A helix-borne leucine lies at the centre of the binding site on this target, a resolvase/invertase-type recombinase catalytic domain-containing protein from Actinomycetes. The binder is a 117-residue nanobody, and both chains are numbered sequentially. All structures and binding outcomes here are computed, and none has been measured.

Target sequence: MRPAMFGYLRLSPSGEESDEDHSTQSELKDYANREGFTLERVFTENAPGSEHAFFSMVEKLKGSDVKNVIVPSLWHFARLPGLQEAMRQHIEREIGARLWIVQGVRG

Starting nanobody: QLQLVESGGGLVQAGGSLRLSCTASGSIENGGWFRQGPGKEREFVAYIYLGTGLKYYADSVKGRFTISRDNAKNTLYLQMNSLKSEDTAVYYCAAEDESSKVDDLVWGKGTRVTVSS

A model of the two together, with the target as the first chain:
Amino acid sequence: MRPAMFGYLRLSPSGEESDEDHSTQSELKDYANREGFTLERVFTENAPGSEHAFFSMVEKLKGSDVKNVIVPSLWHFARLPGLQEAMRQHIEREIGARLWIVQGVRG
Amino acid sequence: QLQLVESGGGLVQAGGSLRLSCTASGSIENGGWFRQGPGKEREFVAYIYLGTGLKYYADSVKGRFTISRDNAKNTLYLQMNSLKSEDTAVYYCAAEDESSKVDDLVWGKGTRVTVSS
């Protein structure tokens, strides 16, 4: 049985899914599969500046066996590097889950 | 337009404390504090997400600084304890403008904090 993984991403500012958003979602799924995980759920921020999906994901991590989170890049957490790192540490140090970052690399 | 005014900066000895205030012309949902030391880029200090209650801190200030708010006064606070010389900087308040469809931060003019040995 493959371990479960949650995804997290922020949609475009318009709130409408774009071709780029669909491509990003496919990249998360492909990455998870290659690394031996099942991408069980993707938590998605639909509004500028929103953190409600992040909060929901953190609460779900606390109540479940899921130990892995994937994001396209830390920009999906926040725009500011220091805040990005603080949110990363929330997941890794406080929750104890492993964070996987695709970073949009094409190789 | 949301406007932000910082206050409470000054000269303080190492080990001392200061409380910074950021008063907004309207309601603040999410906002925080940033700082810029001499010859450095502006860096994250603390941020609060008011809808969920999430608070975040830079590693360098964790355990020493506390972000908080007073909704009745549209004010964010930064309580700075156990100050060190490396905390010397101009401190900026920033908040998200809810009326904007663009996810932009609005910035204050800054308040200077100098920590002497």

That leucine, target Leu83, is surrounded by binder Phe44, Tyr47, Tyr49 and Tyr56. Around this hydrophobic core, target Glu51, Arg79, Arg93 and Glu94 meet polar partners. Each round makes two substitutions in the running best, initially the starting nanobody.

## Round 1: positions 49 and 103

Changing tyrosine 49 to serine and aspartate 103 to threonine makes for a far worse predicted binder. Tyr49 rests against target Glu51 and Leu83, while the Asp103 backbone hydrogen-bonds to target Arg79. The variant cannot be placed reliably, perhaps because serine leaves the ring's space empty.

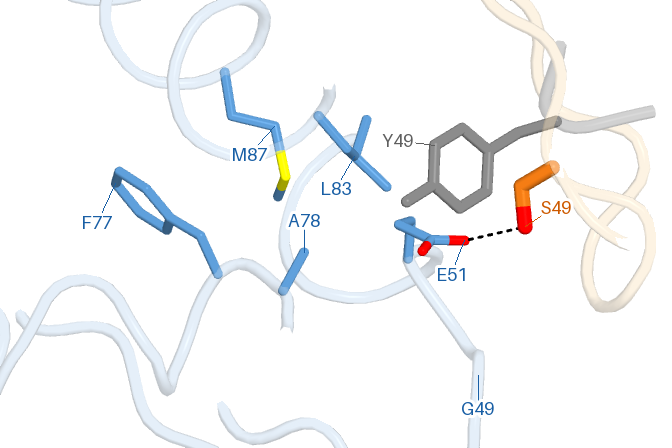
Tyrosine 49 to serine, with the old side chain gray, the new one orange, and target residues including Glu51 and Leu83 blue. Dashes in these pictures mark polar contacts in a single prediction; a bond that most other predictions lack is treated as absent in the text.

## Round 2: positions 51 and 52

With glycine 51 to histidine and threonine 52 to glutamine, predicted affinity sinks below the running best. Thr52 hydrogen-bonds to target Glu51 through both backbone and side chain, and lies against target His52 and Phe55. Glutamine keeps only the Phe55 contact, and binder His51 finds no steady partner. Contacts gained elsewhere apparently fail to compensate.

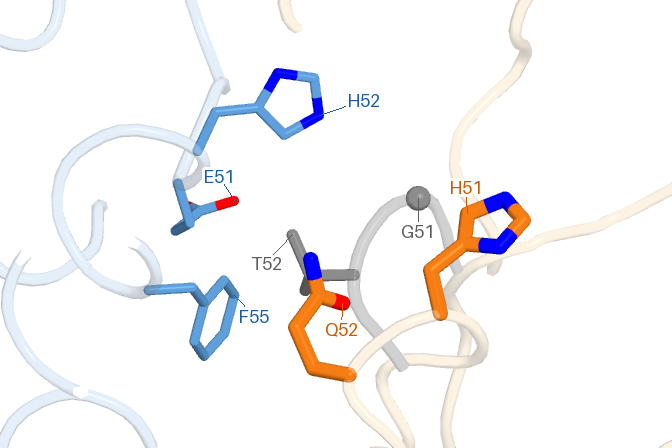
Threonine 52 to glutamine and glycine 51 to histidine, with target Glu51, His52 and Phe55.

## Round 3: positions 52 and 103

For threonine 52 to glutamine with aspartate 103 to glycine, the computed binding outlook is negative. Gln52 again loses the hydrogen bonds to target Glu51, and Gly103 only grazes target Arg79. The repeated loss suggests that threonine's short reach suits the glutamate better than a long amide does.

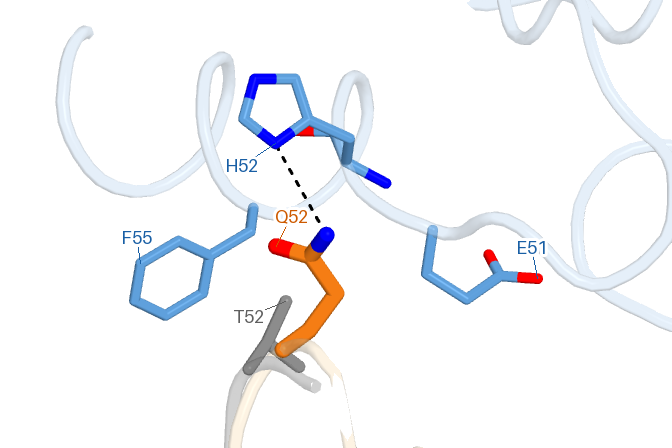
Threonine 52 to glutamine, with target Glu51, His52 and Phe55.

## Round 4: positions 52 and 56

Changing threonine 52 to aspartate and tyrosine 56 to phenylalanine makes for a worse predicted binder. No dependable pose emerges. Aspartate may repel target Glu51, and phenylalanine lacks the hydroxyl through which Tyr56 bonds to target His90.

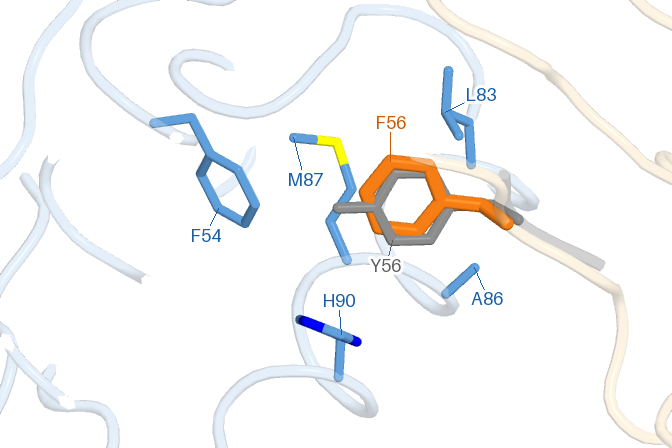
Tyrosine 56 to phenylalanine, with target Leu83, Met87 and His90.

## Round 5: positions 30 and 49

With asparagine 30 to aspartate and tyrosine 49 to phenylalanine, modelled affinity falls below the running best. Asn30 hydrogen-bonds to the backbone of target Gly49, whereas Asp30 brings a like charge near target Glu51. Phe49 keeps the ring's contacts and adds target Met87, but binder Thr52 loses both hydrogen bonds to Glu51. The polar losses seem to outweigh the added packing.

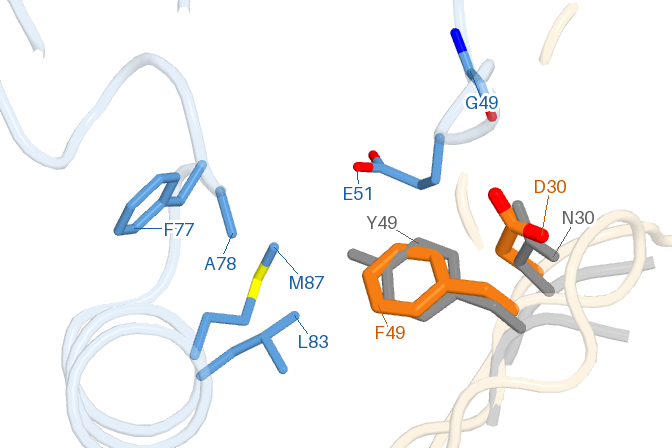
Tyrosine 49 to phenylalanine and asparagine 30 to aspartate, with target Gly49, Glu51, Leu83 and Met87.

## Round 6: positions 30 and 103

For asparagine 30 to aspartate with aspartate 103 to glutamate, the predicted outlook is unfavorable. Asp30 again sits near the negative charge of target Glu51. Glu103 remains acidic but scarcely reaches target Arg79, suggesting that geometry matters as well as charge.

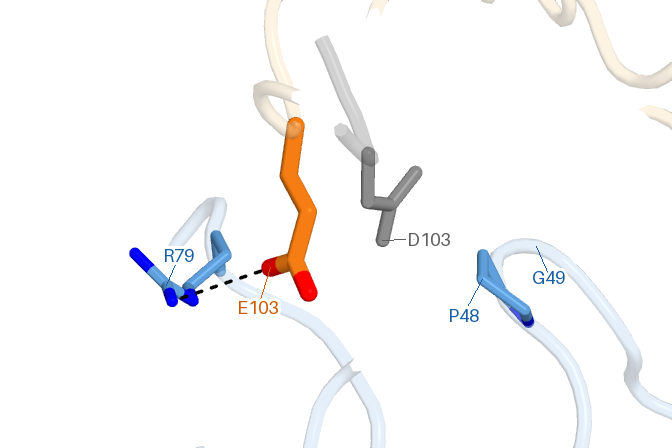
Aspartate 103 to glutamate, with target Pro48, Gly49 and Arg79.

## Round 7: positions 49 and 103

Changing tyrosine 49 to histidine and aspartate 103 to glutamine is expected to make a far worse binder. Its placement is uncertain. Histidine's smaller, more polar ring may cover target Leu83 poorly, and glutamine removes a negative charge beside target Arg79.

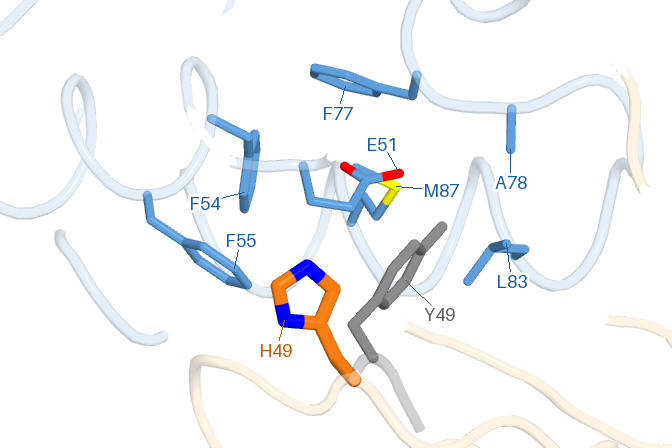
Tyrosine 49 to histidine, with target Glu51, Leu83 and Met87.

## Round 8: positions 47 and 103

With tyrosine 47 to threonine and aspartate 103 to glutamate, predicted affinity sinks far below the running best. No reliable complex is found. Threonine is probably too short to replace Tyr47 against target Leu83, and Glu103 has already engaged target Arg79 poorly in round 6.

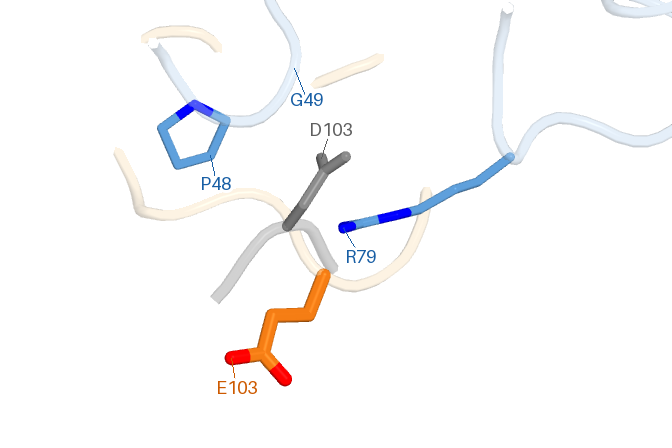
Aspartate 103 to glutamate, beside target Pro48, Gly49 and Arg79.

## Round 9: positions 30 and 49

For asparagine 30 to glutamate with tyrosine 49 to glutamine, the computed outlook is strongly negative. The pose is unresolved, but the pair plausibly brings another acid near target Glu51 while taking an aromatic surface away from target Leu83.

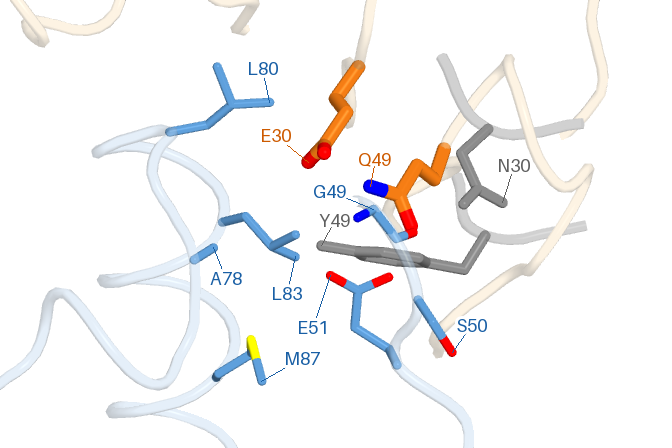
Tyrosine 49 to glutamine and asparagine 30 to glutamate, with target Gly49, Glu51 and Leu83.

## Round 10: positions 30 and 51

Changing asparagine 30 to aspartate and glycine 51 to serine makes for a worse predicted binder. Unlike asparagine, aspartate has no side-chain donor for the backbone of target Gly49. Binder Gly51 only brushes the target, and without a trustworthy pose the serine's effect is unexplained.

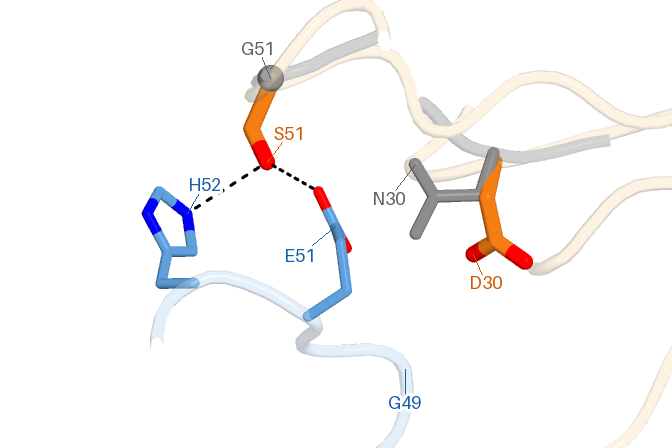
Asparagine 30 to aspartate and glycine 51 to serine, with target Gly49, Glu51 and His52.

## Round 11: positions 56 and 103

With tyrosine 56 to lysine and aspartate 103 to lysine, modelled affinity drops far below the running best. Tyr56 spans target Leu83, Ala86, Met87 and His90, a largely nonpolar patch that probably suits lysine poorly. Lys103 may also repel target Arg79, though no reliable pose shows this.

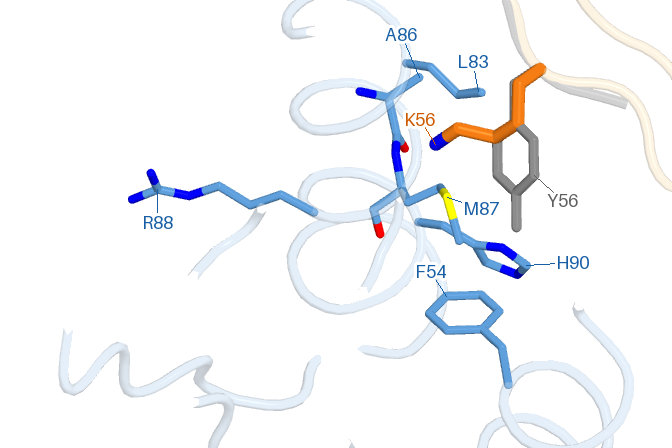
Tyrosine 56 to lysine, laid onto the earlier design's pose, with target Leu83, Ala86, Met87 and His90.

## Round 12: positions 47 and 56

For tyrosine 47 to arginine with tyrosine 56 to lysine, the predicted outlook is strongly negative. Two rings that cover target Leu83 become flexible, charged chains. The variant finds no convincing placement, consistent with a disrupted hydrophobic core.

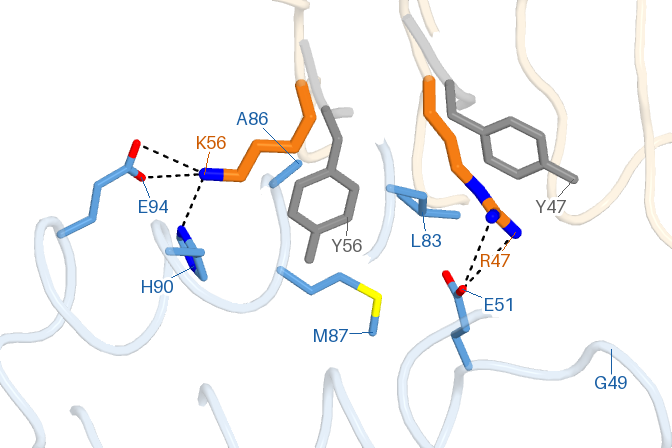
Tyrosine 56 to lysine and tyrosine 47 to arginine, with target Leu83, Met87 and His90.

## Round 13: positions 30 and 54

Changing asparagine 30 to aspartate and leucine 54 to serine makes for a far worse predicted binder. The pair puts at risk both the hydrogen bond to target Gly49 and the packing of Leu54 against target Phe55. With the pose uncertain, contacts do not explain the size of the drop.

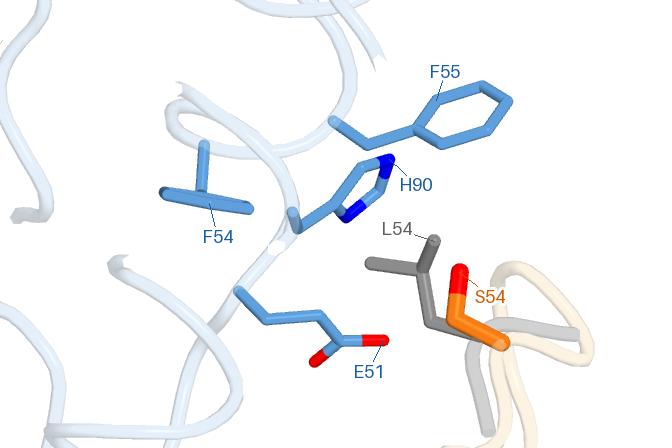
Leucine 54 to serine, laid onto the earlier design's pose, with target Glu51, Phe54 and Phe55.

## Round 14: positions 49 and 56

With tyrosine 49 to tryptophan and tyrosine 56 to threonine, computed affinity falls far below the running best. No clear binding mode results. Tryptophan may crowd the space by target Glu51 and Leu83, while threonine probably covers little of the helix beneath Tyr56.

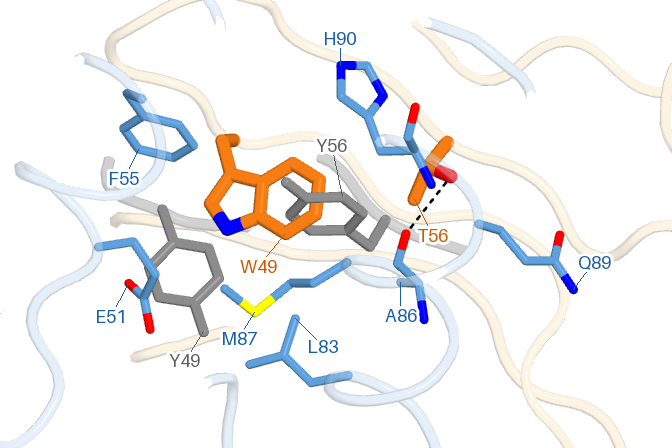
Tyrosine 49 to tryptophan and tyrosine 56 to threonine, with target Glu51, Leu83 and His90.

## Round 15: positions 29 and 102

For glutamate 29 to arginine with valine 102 to threonine, the predicted binding outlook is positive. Neither original residue has a steady target contact. Arg29 now lies along target Pro48 and Gly49, and Thr102 lightly touches Pro48. The extra loop contact may help, as may removing an acid from the vicinity of target Glu51, but neither substitution is tested alone. Both are carried forward into the new running best.

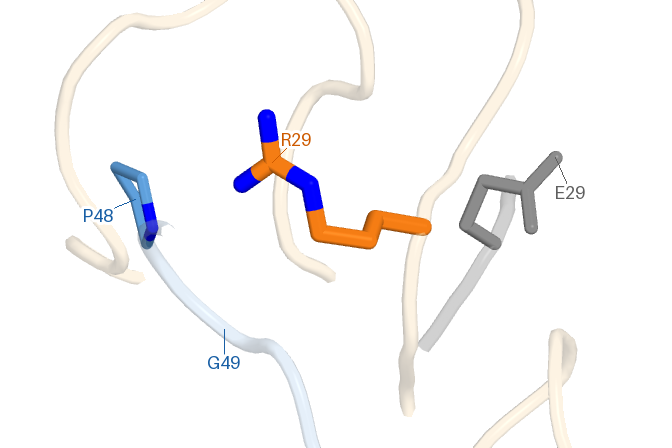
Glutamate 29 to arginine, with target Pro48 and Gly49.

## Round 16: positions 51 and 54

Changing glycine 51 to lysine and leucine 54 to glycine makes for a better predicted binder. Lys51 has no stable partner, and Gly54 gives up the leucine's contacts with target Phe54 and Phe55. Binder Tyr56 now reaches target Phe54 and trades its hydrogen bond to target His90 for one to target Glu51. Binder Thr52 loses contact with target His52, and binder Asp59 its bond to target Gln89.

Removing the leucine may give Tyr56 room, and lysine may complement Glu51 from a distance. Both substitutions join the running best.

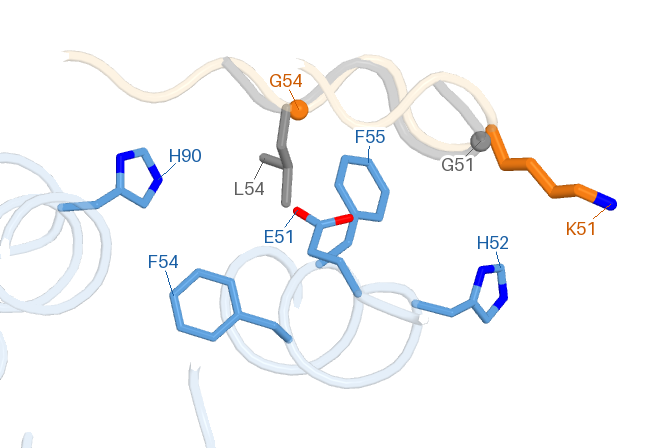
Leucine 54 to glycine and glycine 51 to lysine, with target Glu51, Phe54 and Phe55.

## Round 17: positions 49 and 105

With tyrosine 49 to valine and leucine 105 to methionine, predicted affinity sinks far below the running best. The variant has no dependable pose. Valine probably cannot span target Glu51 and Leu83, and methionine may fit target Leu80 less snugly than Leu105 does.

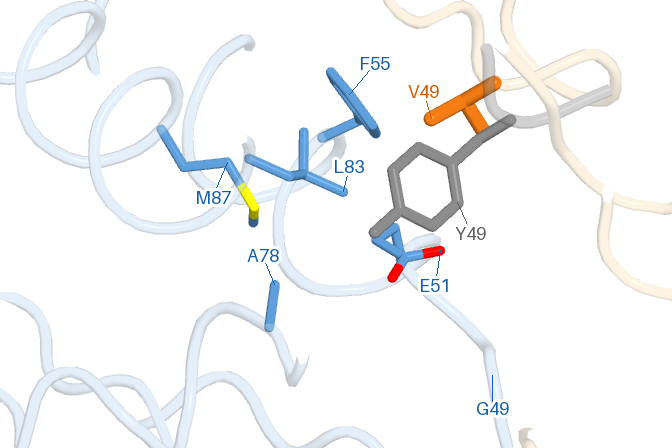
Tyrosine 49 to valine, with target Glu51, Leu83 and Met87.

## What the target wants

The best design overall comes from round 16 and carries glutamate 29 to arginine, glycine 51 to lysine, leucine 54 to glycine and valine 102 to threonine. It is predicted to bind far better than the start, with moderate confidence in the modelled interface.

Final nanobody: QLQLVESGGGLVQAGGSLRLSCTASGSIRNGGWFRQGPGKEREFVAYIYLKTGGKYYADSVKGRFTISRDNAKNTLYLQMNSLKSEDTAVYYCAAEDESSKTDDLVWGKGTRVTVSS

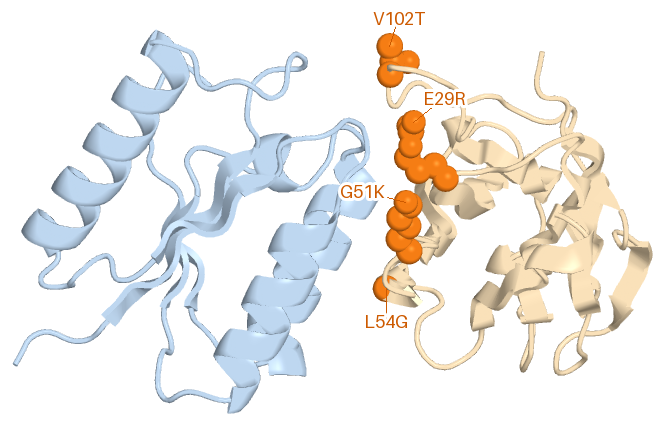
The final complex, with the target pale blue, the binder pale orange and side chains that differ from the start as orange spheres.

The predictions favor an aromatic core, with binder Phe44, Tyr47, Tyr49 and Tyr56 around target Leu83, and hydrophobic Phe34 and Leu105 against target Leu80. Beside it they favor compact hydrogen-bonding residues: Asn30 for target Gly49 and Thr52 for target Glu51. Salt bridges complete the rim, joining binder Asp103 and Asp104 to target Arg79, Asp59 to target Arg93, and Lys62 to target Glu94.

The favored changes, Arg29 with Thr102 and Lys51 with Gly54, each add net positive charge to the binder and leave its aromatic core intact. Although paired substitutions obscure individual effects, the predictions argue against acids at binder positions 30 and 52, glutamine at 52, and replacing Asp103 or any of the three core tyrosines.